# Mutations in a nanobody designed against proline racemase

Target sequence (proline racemase, possibly a single domain): MIYDAENTFLWQKDVASVGTGGIDSDVVYLGKGDAVQPLWLAVTVSAPLSDDATVTVETSEKETMAGKKTLGTFTLAKGERKLAAKLPVGVLGYVRVHVAAASGTLGAAKMNAVLVLDTDL

Starting nanobody (VHH, 121 residues): QVQLQESGGGLVQAGGSLRLSCAASRSLNSRVLMNWYRQPPGMQRELVATIVGYSITLYADSVKGRFTISRDRARNTVYLQMNSLKPEDTGVYYCNAQEIGEGGEEFDDYWGQGTQVTVSS

Backbone model:
């Protein structure tokens, strides 16, 4: 099996029953502080969502995410299939995303959320 | 605009191997996700493999350990090495590129025309 999960928050995650309480991704260790080269959050879904999805980037000094802080919140709008956003500044070491529906559930889809390193600078 | 052209499909016996290629008409940036999808007969298109930038590879569970995605910067080409092929791998294989533009204002989506893979028992 060949894969690399170190920059991956979600991979083919079934989001059909994700509601307003949301779900947490895997925790990714990025180290403290901001990288010289930008990282991009790319979120894609296999089918248009039934509701807006809020994607919240959270960070902590601890792998358990205790004491977490919000770095930023993005919306993958109902009906859209992809979102790209620069990873916000202020990383404390560990990062994850929290994904929640705005009011209902996200509907039948699979979600990928990954970090993309911009090496073209 | 980017044109993607798949090649390497064909008829192969179960247990055999094929290598698919997807040539891009220009260099794609480092912020690209290159995907292989397949569409089995009478079914919906499904994601098979993704390479994020040049290094992070992700696979559908049904192909893990058998398929390998890779990207050649010098040739502007993405490959899908398919080993230990099964009849259920039969379908049209599509190359897809999702490129994040500078500044994040564009998240462009490009598709190839597809190449037929048929795995006989």
């Amino acid at each position: 099996m060949i894969y690399d999960a170190e920059n991956t928050f979600l991979w083919q995650k079934d989001v059909a029953s994700v509601g307003t309480g949301g779900i947490d991704s895997d925790v990714v260790y990025l180290g403290k502080g901001d990288a010289v080269q930008p990282l991009w959050l790319a979120v894609t879904v296999s089918a248009p969502l039934s509701d807006d999805a809020t994607v919240t980037v959270e960070t902590s000094e601890k792998e358990t995410m205790a004491g977490k802080k919000t770095l930023g919140t993005f919306t993958l709008a109902k009906g859209e299939r992809k979102l790209a956003a620069k990873l916000p500044v202020g990383v404390l070491g560990y990062v994850r995303v929290h994904v929640a529906a705005a009011s209902g559930t996200l509907g039948a889809a699979k979600m990928n959320a990954v970090l993309v390193l911009d090496t073209d600078l | 605009q980017v044109q993607l052209q798949e090649s390497g499909g064909g008829l192969v016996q179960a247990g055999g191997s094929l290598r698919l290629s997807c040539a891009a008409s220009r260099s794609l940036n480092s912020r690209v996700l290159m995907n292989w999808y397949r569409q089995p007969p009478g079914m919906q298109r499904e994601l098979v493999a993704t390479i994020v930038g040049y290094s992070i590879t992700l696979y559908a569970d049904s192909v893990k350990g058998r398929f390998t995605i890779s990207r050649d910067r010098a040739r502007n080409t993405v490959y899908l090495q398919m080993n230990s092929l099964k009849p259920e791998d039969t379908g049209v294989y599509y190359c897809n590129a999702q490129e994040i533009g500078e500044g994040g204002e564009e998240f462009d989506d490009y598709w190839g025309q597809g190449t037929q893979v048929t795995v006989s028992s």

Residues were numbered sequentially along each chain, without an antibody numbering scheme. All structures and effects on binding were computed, and none was tested experimentally.

The site lay mostly on the target's strands. In the starting model, the binder's CDR1 met target Trp40 and the stretch from Asp118 to Asp120. CDR2 reached target Asp4, Asn7, Thr8, Trp11 and Val116, while CDR3 lay against Trp40, Ala42, Thr44 and Lys82 to Ala84. Each candidate was compared with the baseline, the best design up to that point, beginning with the starting nanobody. All mutations were in the binder.

## Glu105→Ile

Glu105, in CDR3, had no steady contact with the target. In the Glu105→Ile variant, the binder's predicted hold was far weaker, and the mutation was set aside. No reliable bound pose emerged. The contacts did not explain why exchanging this charge for a hydrophobic side chain cost so much here.

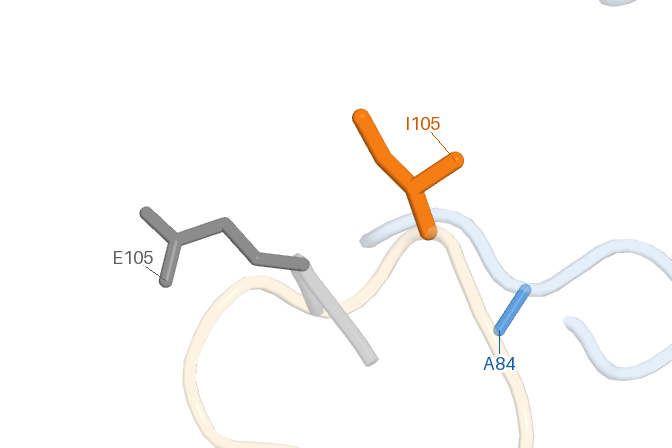
Glu105→Ile, overlaid on the baseline pose near target Ala84, with the old side chain gray, the new one orange and target residues blue. Only one of the repeated predictions is pictured each time, with dashes for its possible hydrogen bonds; a bond that most other predictions lack is treated as absent in the text.

## Leu33→Phe, Thr50→Ile, Tyr59→Arg and Gly103→Arg

Binder Leu33 grazed target Ala42, Val114 and Val116, and Gly103 brushed Trp40. Thr50 rested against target Trp11, to which the Tyr59 backbone was hydrogen-bonded. The variant showed greatly reduced predicted binding, and the baseline stood. The complex could not be modeled with confidence. Larger side chains at positions 33 and 103 may have crowded the interface, but no single mutation could be blamed.

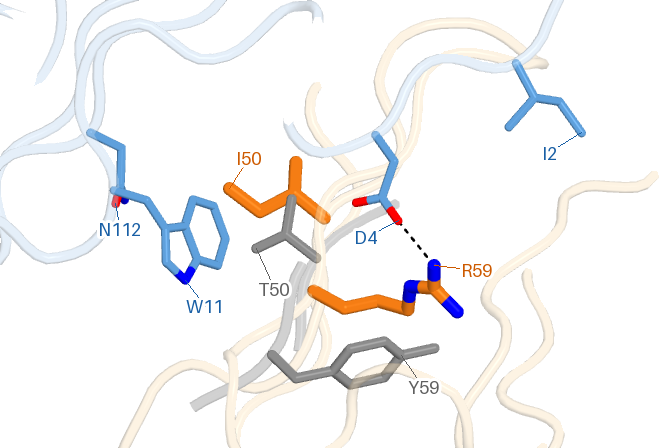
Tyr59→Arg and Thr50→Ile, with target Ile2, Asp4, Trp11 and Asn112.

## Phe107→Asp

Phe107, in CDR3, lay against target Ala42, Thr44, Lys82, Leu83 and Ala84, with a backbone hydrogen bond to Lys82. Carrying Phe107→Asp, the nanobody was predicted to be a much weaker binder than the baseline, so Phe107 stayed. The candidate had no convincing pose. A short carboxylate probably could not replace the ring on this largely nonpolar surface and would be costly to bury, even near a lysine.

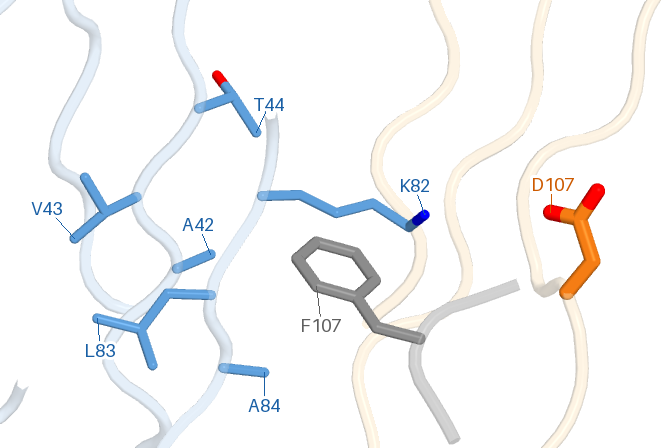
Phe107→Asp, overlaid on the baseline pose beside target Ala42 to Thr44 and Lys82 to Ala84.

## Tyr59→Trp

Tyr59, in CDR2, hydrogen-bonded to target Trp11 through its backbone. The model indicated impaired binding for Tyr59→Trp, and tyrosine was retained. The hydrogen bond survived, so the contacts did not account for the decline. The bulkier indole may have been harder to accommodate while adding nothing to the interface.

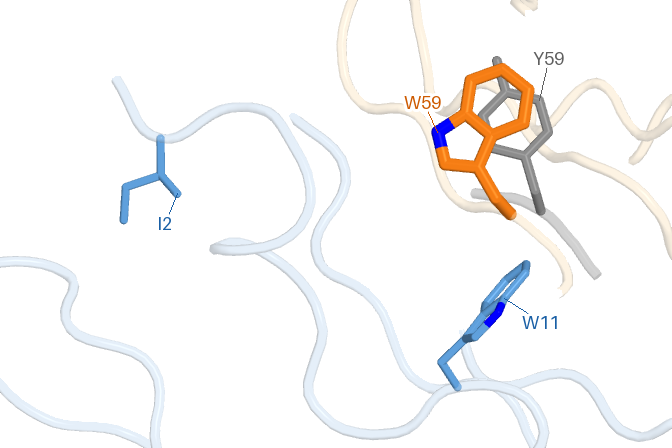
Tyr59→Trp, with target Ile2 and Trp11.

## Gln98→Phe

Gln98, in CDR3, made only glancing contact with target Thr44. In the Gln98→Phe variant, the binder's predicted hold was stronger, and this candidate became the baseline.

The new ring covered target Ala42, Thr44, Lys82 and Ala84, taking over the Ala42 and Thr44 contacts from binder Phe107. Binder Leu33 settled against Ala42, Asn96 hydrogen-bonded to Lys82, and Gly104 formed a backbone-to-backbone hydrogen bond with Ala85, although Ser30 lost a hydrogen bond to Thr119. The small target side chains and the aliphatic stem of Lys82 probably offered a shallow platform that a flat ring covered better than a polar amide did.

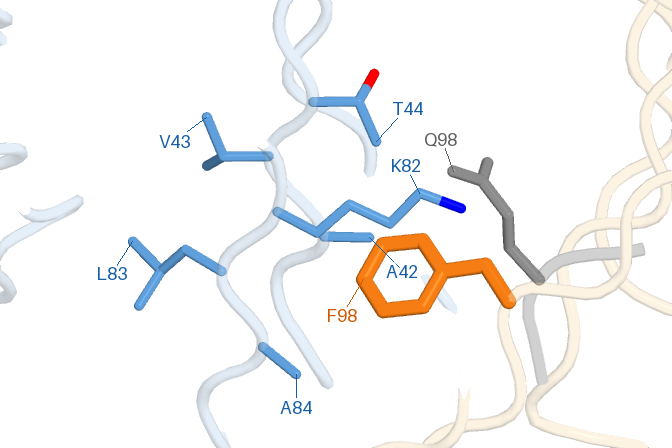
Gln98→Phe, with target Ala42 to Thr44 and Lys82 to Ala84.

## Arg31→Tyr, Tyr54→Asn, Ile56→Val and Ile100→Ser

Binder Arg31 lay against target Trp40 and Asp118, forming a salt bridge with the latter. Tyr54 had no persistent contact, Ile56 touched target Asn7, and Ile100 sat against Trp40 and Ala84. The variant showed sharply reduced predicted binding and was discarded. It yielded no dependable pose. Altering both side chains that packed against Trp40 was a plausible cause, although the individual effects were not separated.

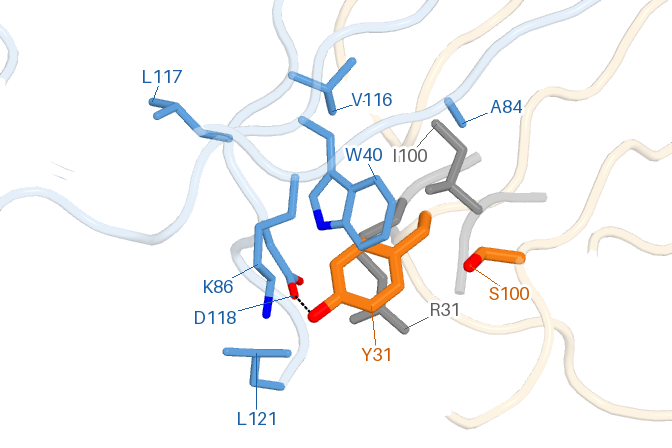
Arg31→Tyr and Ile100→Ser, with target residues including Trp40, Ala84 and Asp118.

## Ser30→Arg, Arg31→Tyr, Ile56→Asn and Glu102→Tyr

Binder Ser30 was hydrogen-bonded along target Asp118 to Asp120, next to the Arg31 contacts with Trp40 and Asp118. Ile56 touched target Asn7, and the Glu102 backbone hydrogen-bonded to Trp40. Carrying these mutations, the nanobody was expected to bind far more weakly than the baseline, which was kept. Its placement on the target was uncertain. Larger residues at positions 30 and 31 may have disrupted the close polar fit of CDR1, but the other mutations could also have contributed.

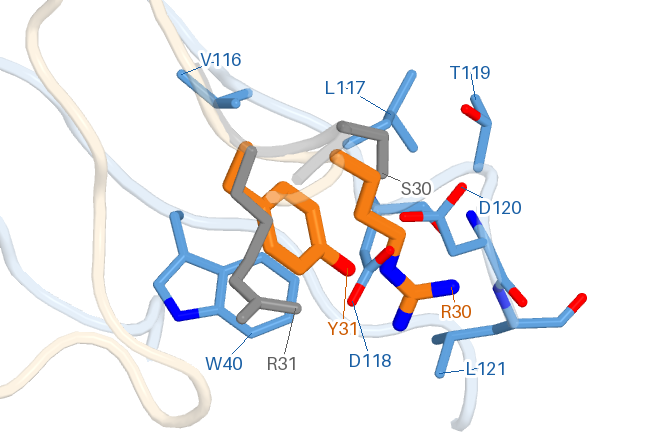
Ser30→Arg and Arg31→Tyr, overlaid on the baseline pose near target Trp40 and Val116 to Leu121.

## Val32→Ile

Val32, in CDR1, only skimmed target Val116. The model indicated severely impaired binding for Val32→Ile, and valine was retained. Isoleucine made the same marginal contact, leaving the result unexplained at the interface. The extra carbon may have disturbed the packing of the loop itself.

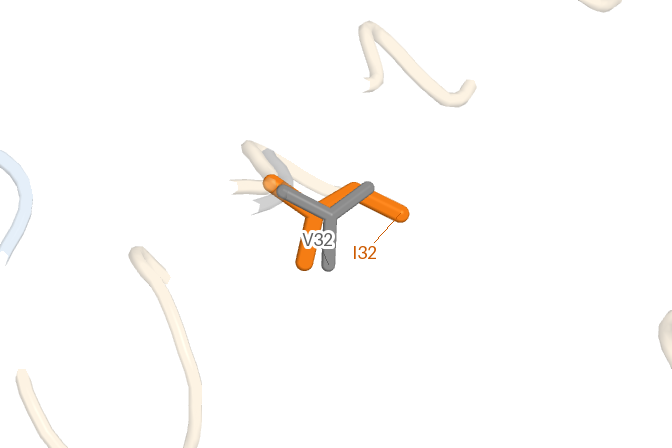
Val32→Ile, with no target residue close enough to be drawn.

## Val52→Ile

Val52, in CDR2, rested on target Val116. In the Val52→Ile variant, the binder's computed hold was stronger, making it the new baseline.

Ile52 reached both Val114 and Val116 of the target. Elsewhere, binder Arg73 gained a salt bridge with Asp120, while Ser30 packed against Asp118 and gave up a hydrogen bond to Asp120. Isoleucine kept the β-branched shape of valine, and its added carbon probably filled space over this hydrophobic strand.

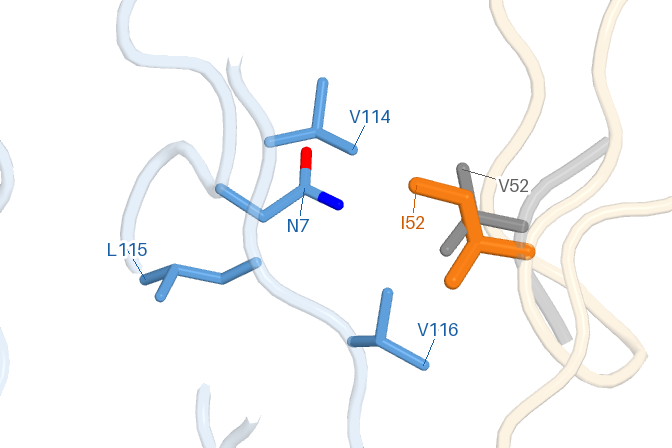
Val52→Ile, with target Asn7, Val114, Leu115 and Val116.

## Ser55→Arg

Ser55, in CDR2, made no lasting contact with the target. The Ser55→Arg variant showed essentially unchanged predicted binding and was not carried forward. Arg55 only brushed target Asp4, and binder Ile56 gained contact with the same residue. No salt bridge formed, suggesting that merely placing a positive charge near an acid offered little.

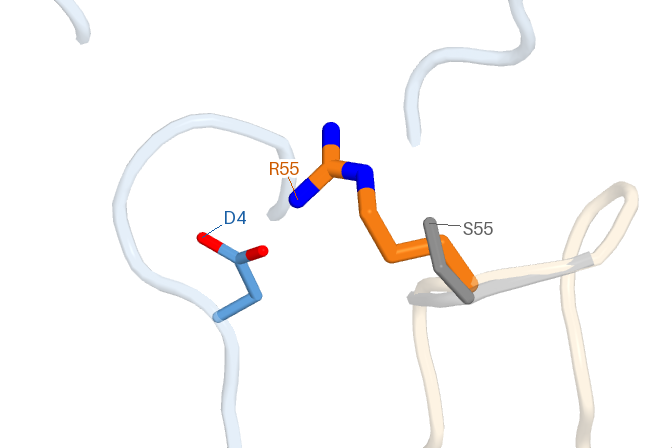
Ser55→Arg, with target Asp4.

## Leu33→Asn

Leu33, in CDR1, now packed against target Ala42 and Val116. Carrying Leu33→Asn, the nanobody was predicted to be a far weaker binder than the baseline, and leucine stayed. No credible pose was found. Asparagine is roughly similar in shape, but its amide would probably have lacked hydrogen-bond partners between these nonpolar side chains.

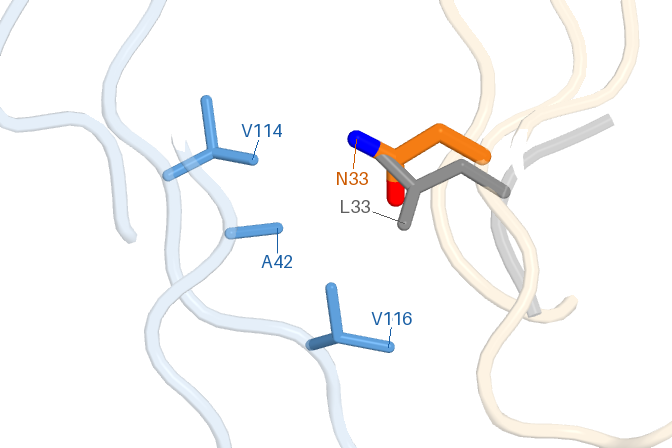
Leu33→Asn, with target Ala42, Val114 and Val116.

## Tyr54→Arg, Ile56→Arg, Gly104→Pro and Glu105→Ile

In CDR2, Tyr54 grazed target Thr119 and Ile56 touched Asn7. In CDR3, Gly104 shared a backbone hydrogen bond with target Ala85, and Glu105 lightly contacted Ala84. The model indicated improved binding, and all four mutations entered the baseline.

The pose shifted. Arg56 formed a salt bridge with target Asp120, packed against it and Asn7, and hydrogen-bonded to Thr8 and the backbones of Glu6, Asn7 and Leu115. Arg54 and Pro104 made backbone-to-backbone hydrogen bonds with target Asp120 and Lys86, respectively, while Ile105 skimmed Phe74, Ala84 and Ala85. Binder Ser30 lost its hydrogen bonds to Asp118 and Thr119 but, along with Arg31, came to rest on Leu121. Ile52 also reached Asp120.

A guanidinium group can donate hydrogen bonds in several directions, which plausibly suited this cluster of oxygen atoms, but Arg56 was not tested alone. Glu105→Ile, unfavorable by itself in the starting design, was at least tolerated in this setting.

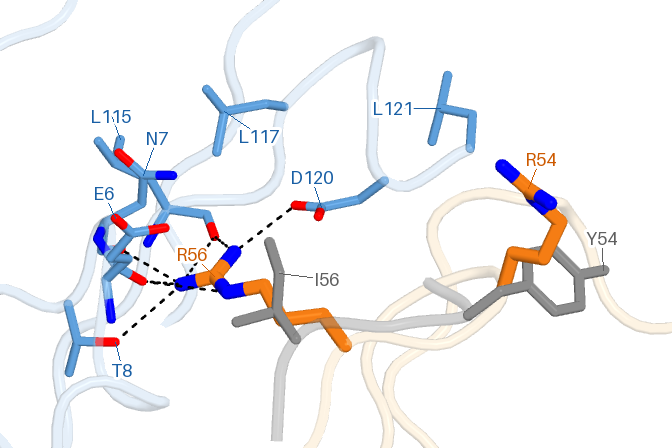
Ile56→Arg and Tyr54→Arg, with target residues including Glu6, Asn7, Thr8, Leu115 and Asp120.

## Tyr59→Leu

Tyr59 still contacted target Trp11 through its backbone. In the Tyr59→Leu variant, the binder's predicted hold was about the same, and the baseline was kept. Leu59 preserved that hydrogen bond, and the backbone of binder Leu47 gained one to target Gln12. An aromatic ring thus appeared unnecessary here, consistent with a main-chain role, although the larger tryptophan had fared worse.

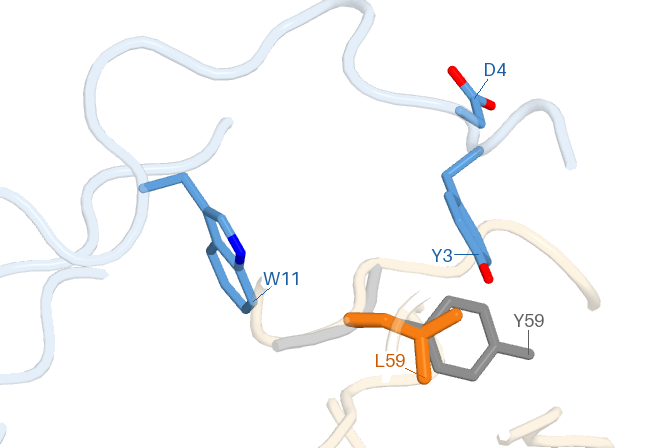
Tyr59→Leu, with target Tyr3, Asp4 and Trp11.

## Arg31→Phe

Arg31 now lay against target Trp40 and Leu121, without its earlier salt bridge. The Arg31→Phe variant showed greatly reduced predicted binding and was dropped. It could not be placed reliably on the target. Despite the hydrophobic neighbors, a rigid ring may have fitted less well than the long, flexible arginine. The earlier candidates containing Tyr31 were consistent with this reading.

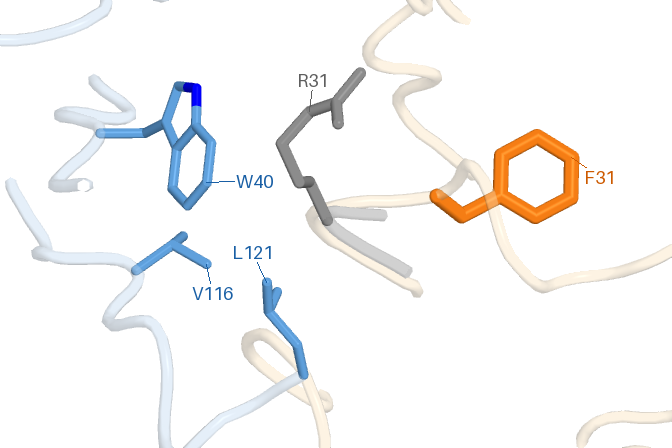
Arg31→Phe, overlaid on the baseline pose near target Trp40, Val116 and Leu121.

## Ile52→Leu, Phe98→Leu, Ile105→Leu and Phe107→Met

Binder Ile52 contacted target Val114, Val116 and Asp120, and Phe98 covered Ala42, Thr44, Lys82 and Ala84. Ile105 skimmed Phe74, Ala84 and Ala85, while Phe107 lay on Lys82 and Ala84. Carrying these mutations, the nanobody was expected to bind much more weakly than the baseline, and none was adopted.

Leu52 retained only Val116, Leu98 merely grazed Thr44 and Lys82, and Leu105 brushed Leu83 and Ala84. Met107 kept the old packing and added Ala42. Binder Ser30 and Arg31 returned from Leu121 to Asp118, and Arg54 lost its backbone bond to Asp120. Every replacement was hydrophobic, so shape probably mattered, though no mutation was isolated.

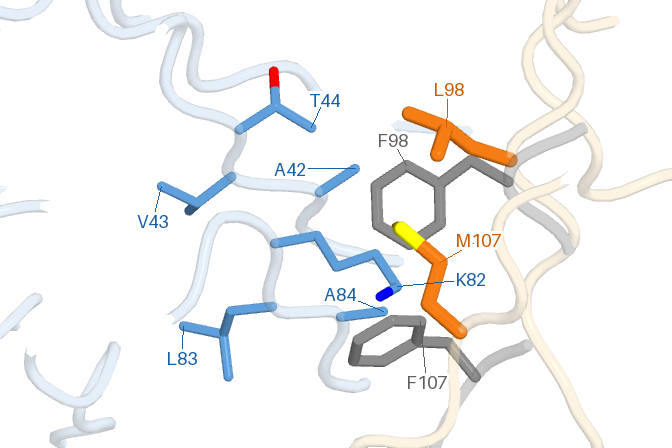
Phe98→Leu and Phe107→Met, with target Ala42 to Thr44 and Lys82 to Ala84.

## Arg31→Tyr, Leu33→Ile, Thr50→Ile and Ile52→Thr

Binder Arg31 lay on target Trp40 and Leu121, Leu33 touched Ala42, Thr50 grazed Trp11, and Ile52 contacted Val114, Val116 and Asp120. The model indicated severely impaired binding, and the baseline stood. No trustworthy pose resulted. A ring at position 31 and a smaller, polar residue over the target's valines were both plausible liabilities, but their shares were unresolved.

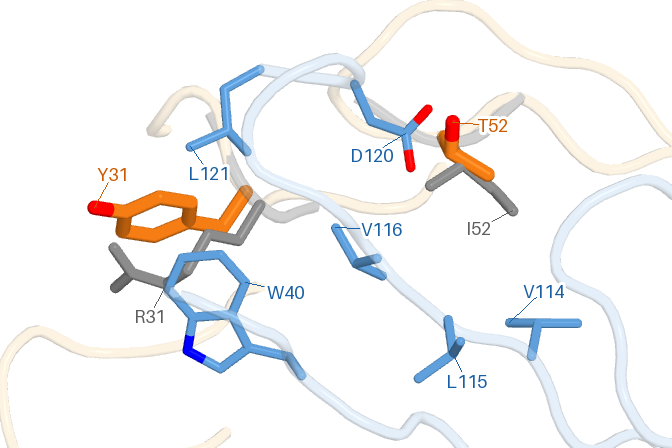
Arg31→Tyr and Ile52→Thr, overlaid on the baseline pose near target Trp40, Val114 to Val116, Asp120 and Leu121.

## The resulting design and the target's preferences

The best design carried Val52→Ile, Tyr54→Arg, Ile56→Arg, Gln98→Phe, Gly104→Pro and Glu105→Ile. Its interface was modeled with confidence, and its predicted binding was far better than that of the starting nanobody.

Final sequence: QVQLQESGGGLVQAGGSLRLSCAASRSLNSRVLMNWYRQPPGMQRELVATIIGRSRTLYADSVKGRFTISRDRARNTVYLQMNSLKPEDTGVYYCNAFEIGEGPIEFDDYWGQGTQVTVSS

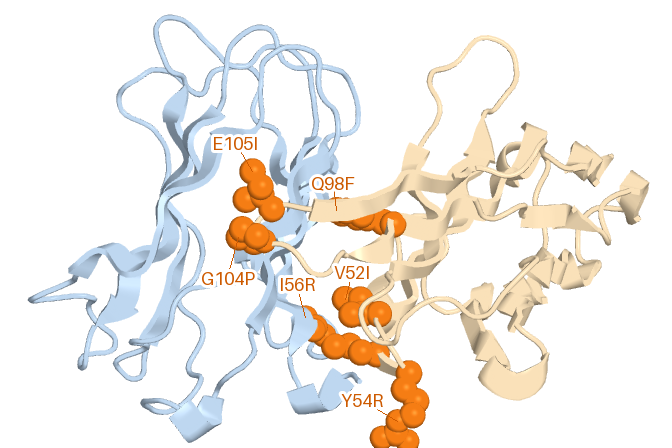
The final complex, with the target pale blue, the binder pale orange and side chains that differ from the start shown as orange spheres.

The predictions favored close-fitting hydrophobic cover of the target's strands: Phe98 and Phe107 over the patch formed by Ala42, Thr44, Lys82 and Ala84, Leu33 against Ala42, and Ile52 over Val114 and Val116. Binder Arg31 and Ile100 packed against target Trp40, while Leu47 and Leu58 met Trp11.

Polar contacts completed the modeled interface. Binder Asn96 and Asp109 engaged target Lys82, and the backbones of residues 54, 59 and 104 bonded to Asp120, Trp11 and Lys86, respectively. Arg56 linked Asp120 with the Glu6 to Thr8 loop, although it was favored only as part of a group of mutations.

The predictions argued against aspartate at binder position 107, asparagine at 33, an aromatic ring at 31 and extra bulk at 32 or 59. They favored side chains matched to the target in both shape and polarity, and gave no advantage to a charge at position 55 that found no firm partner.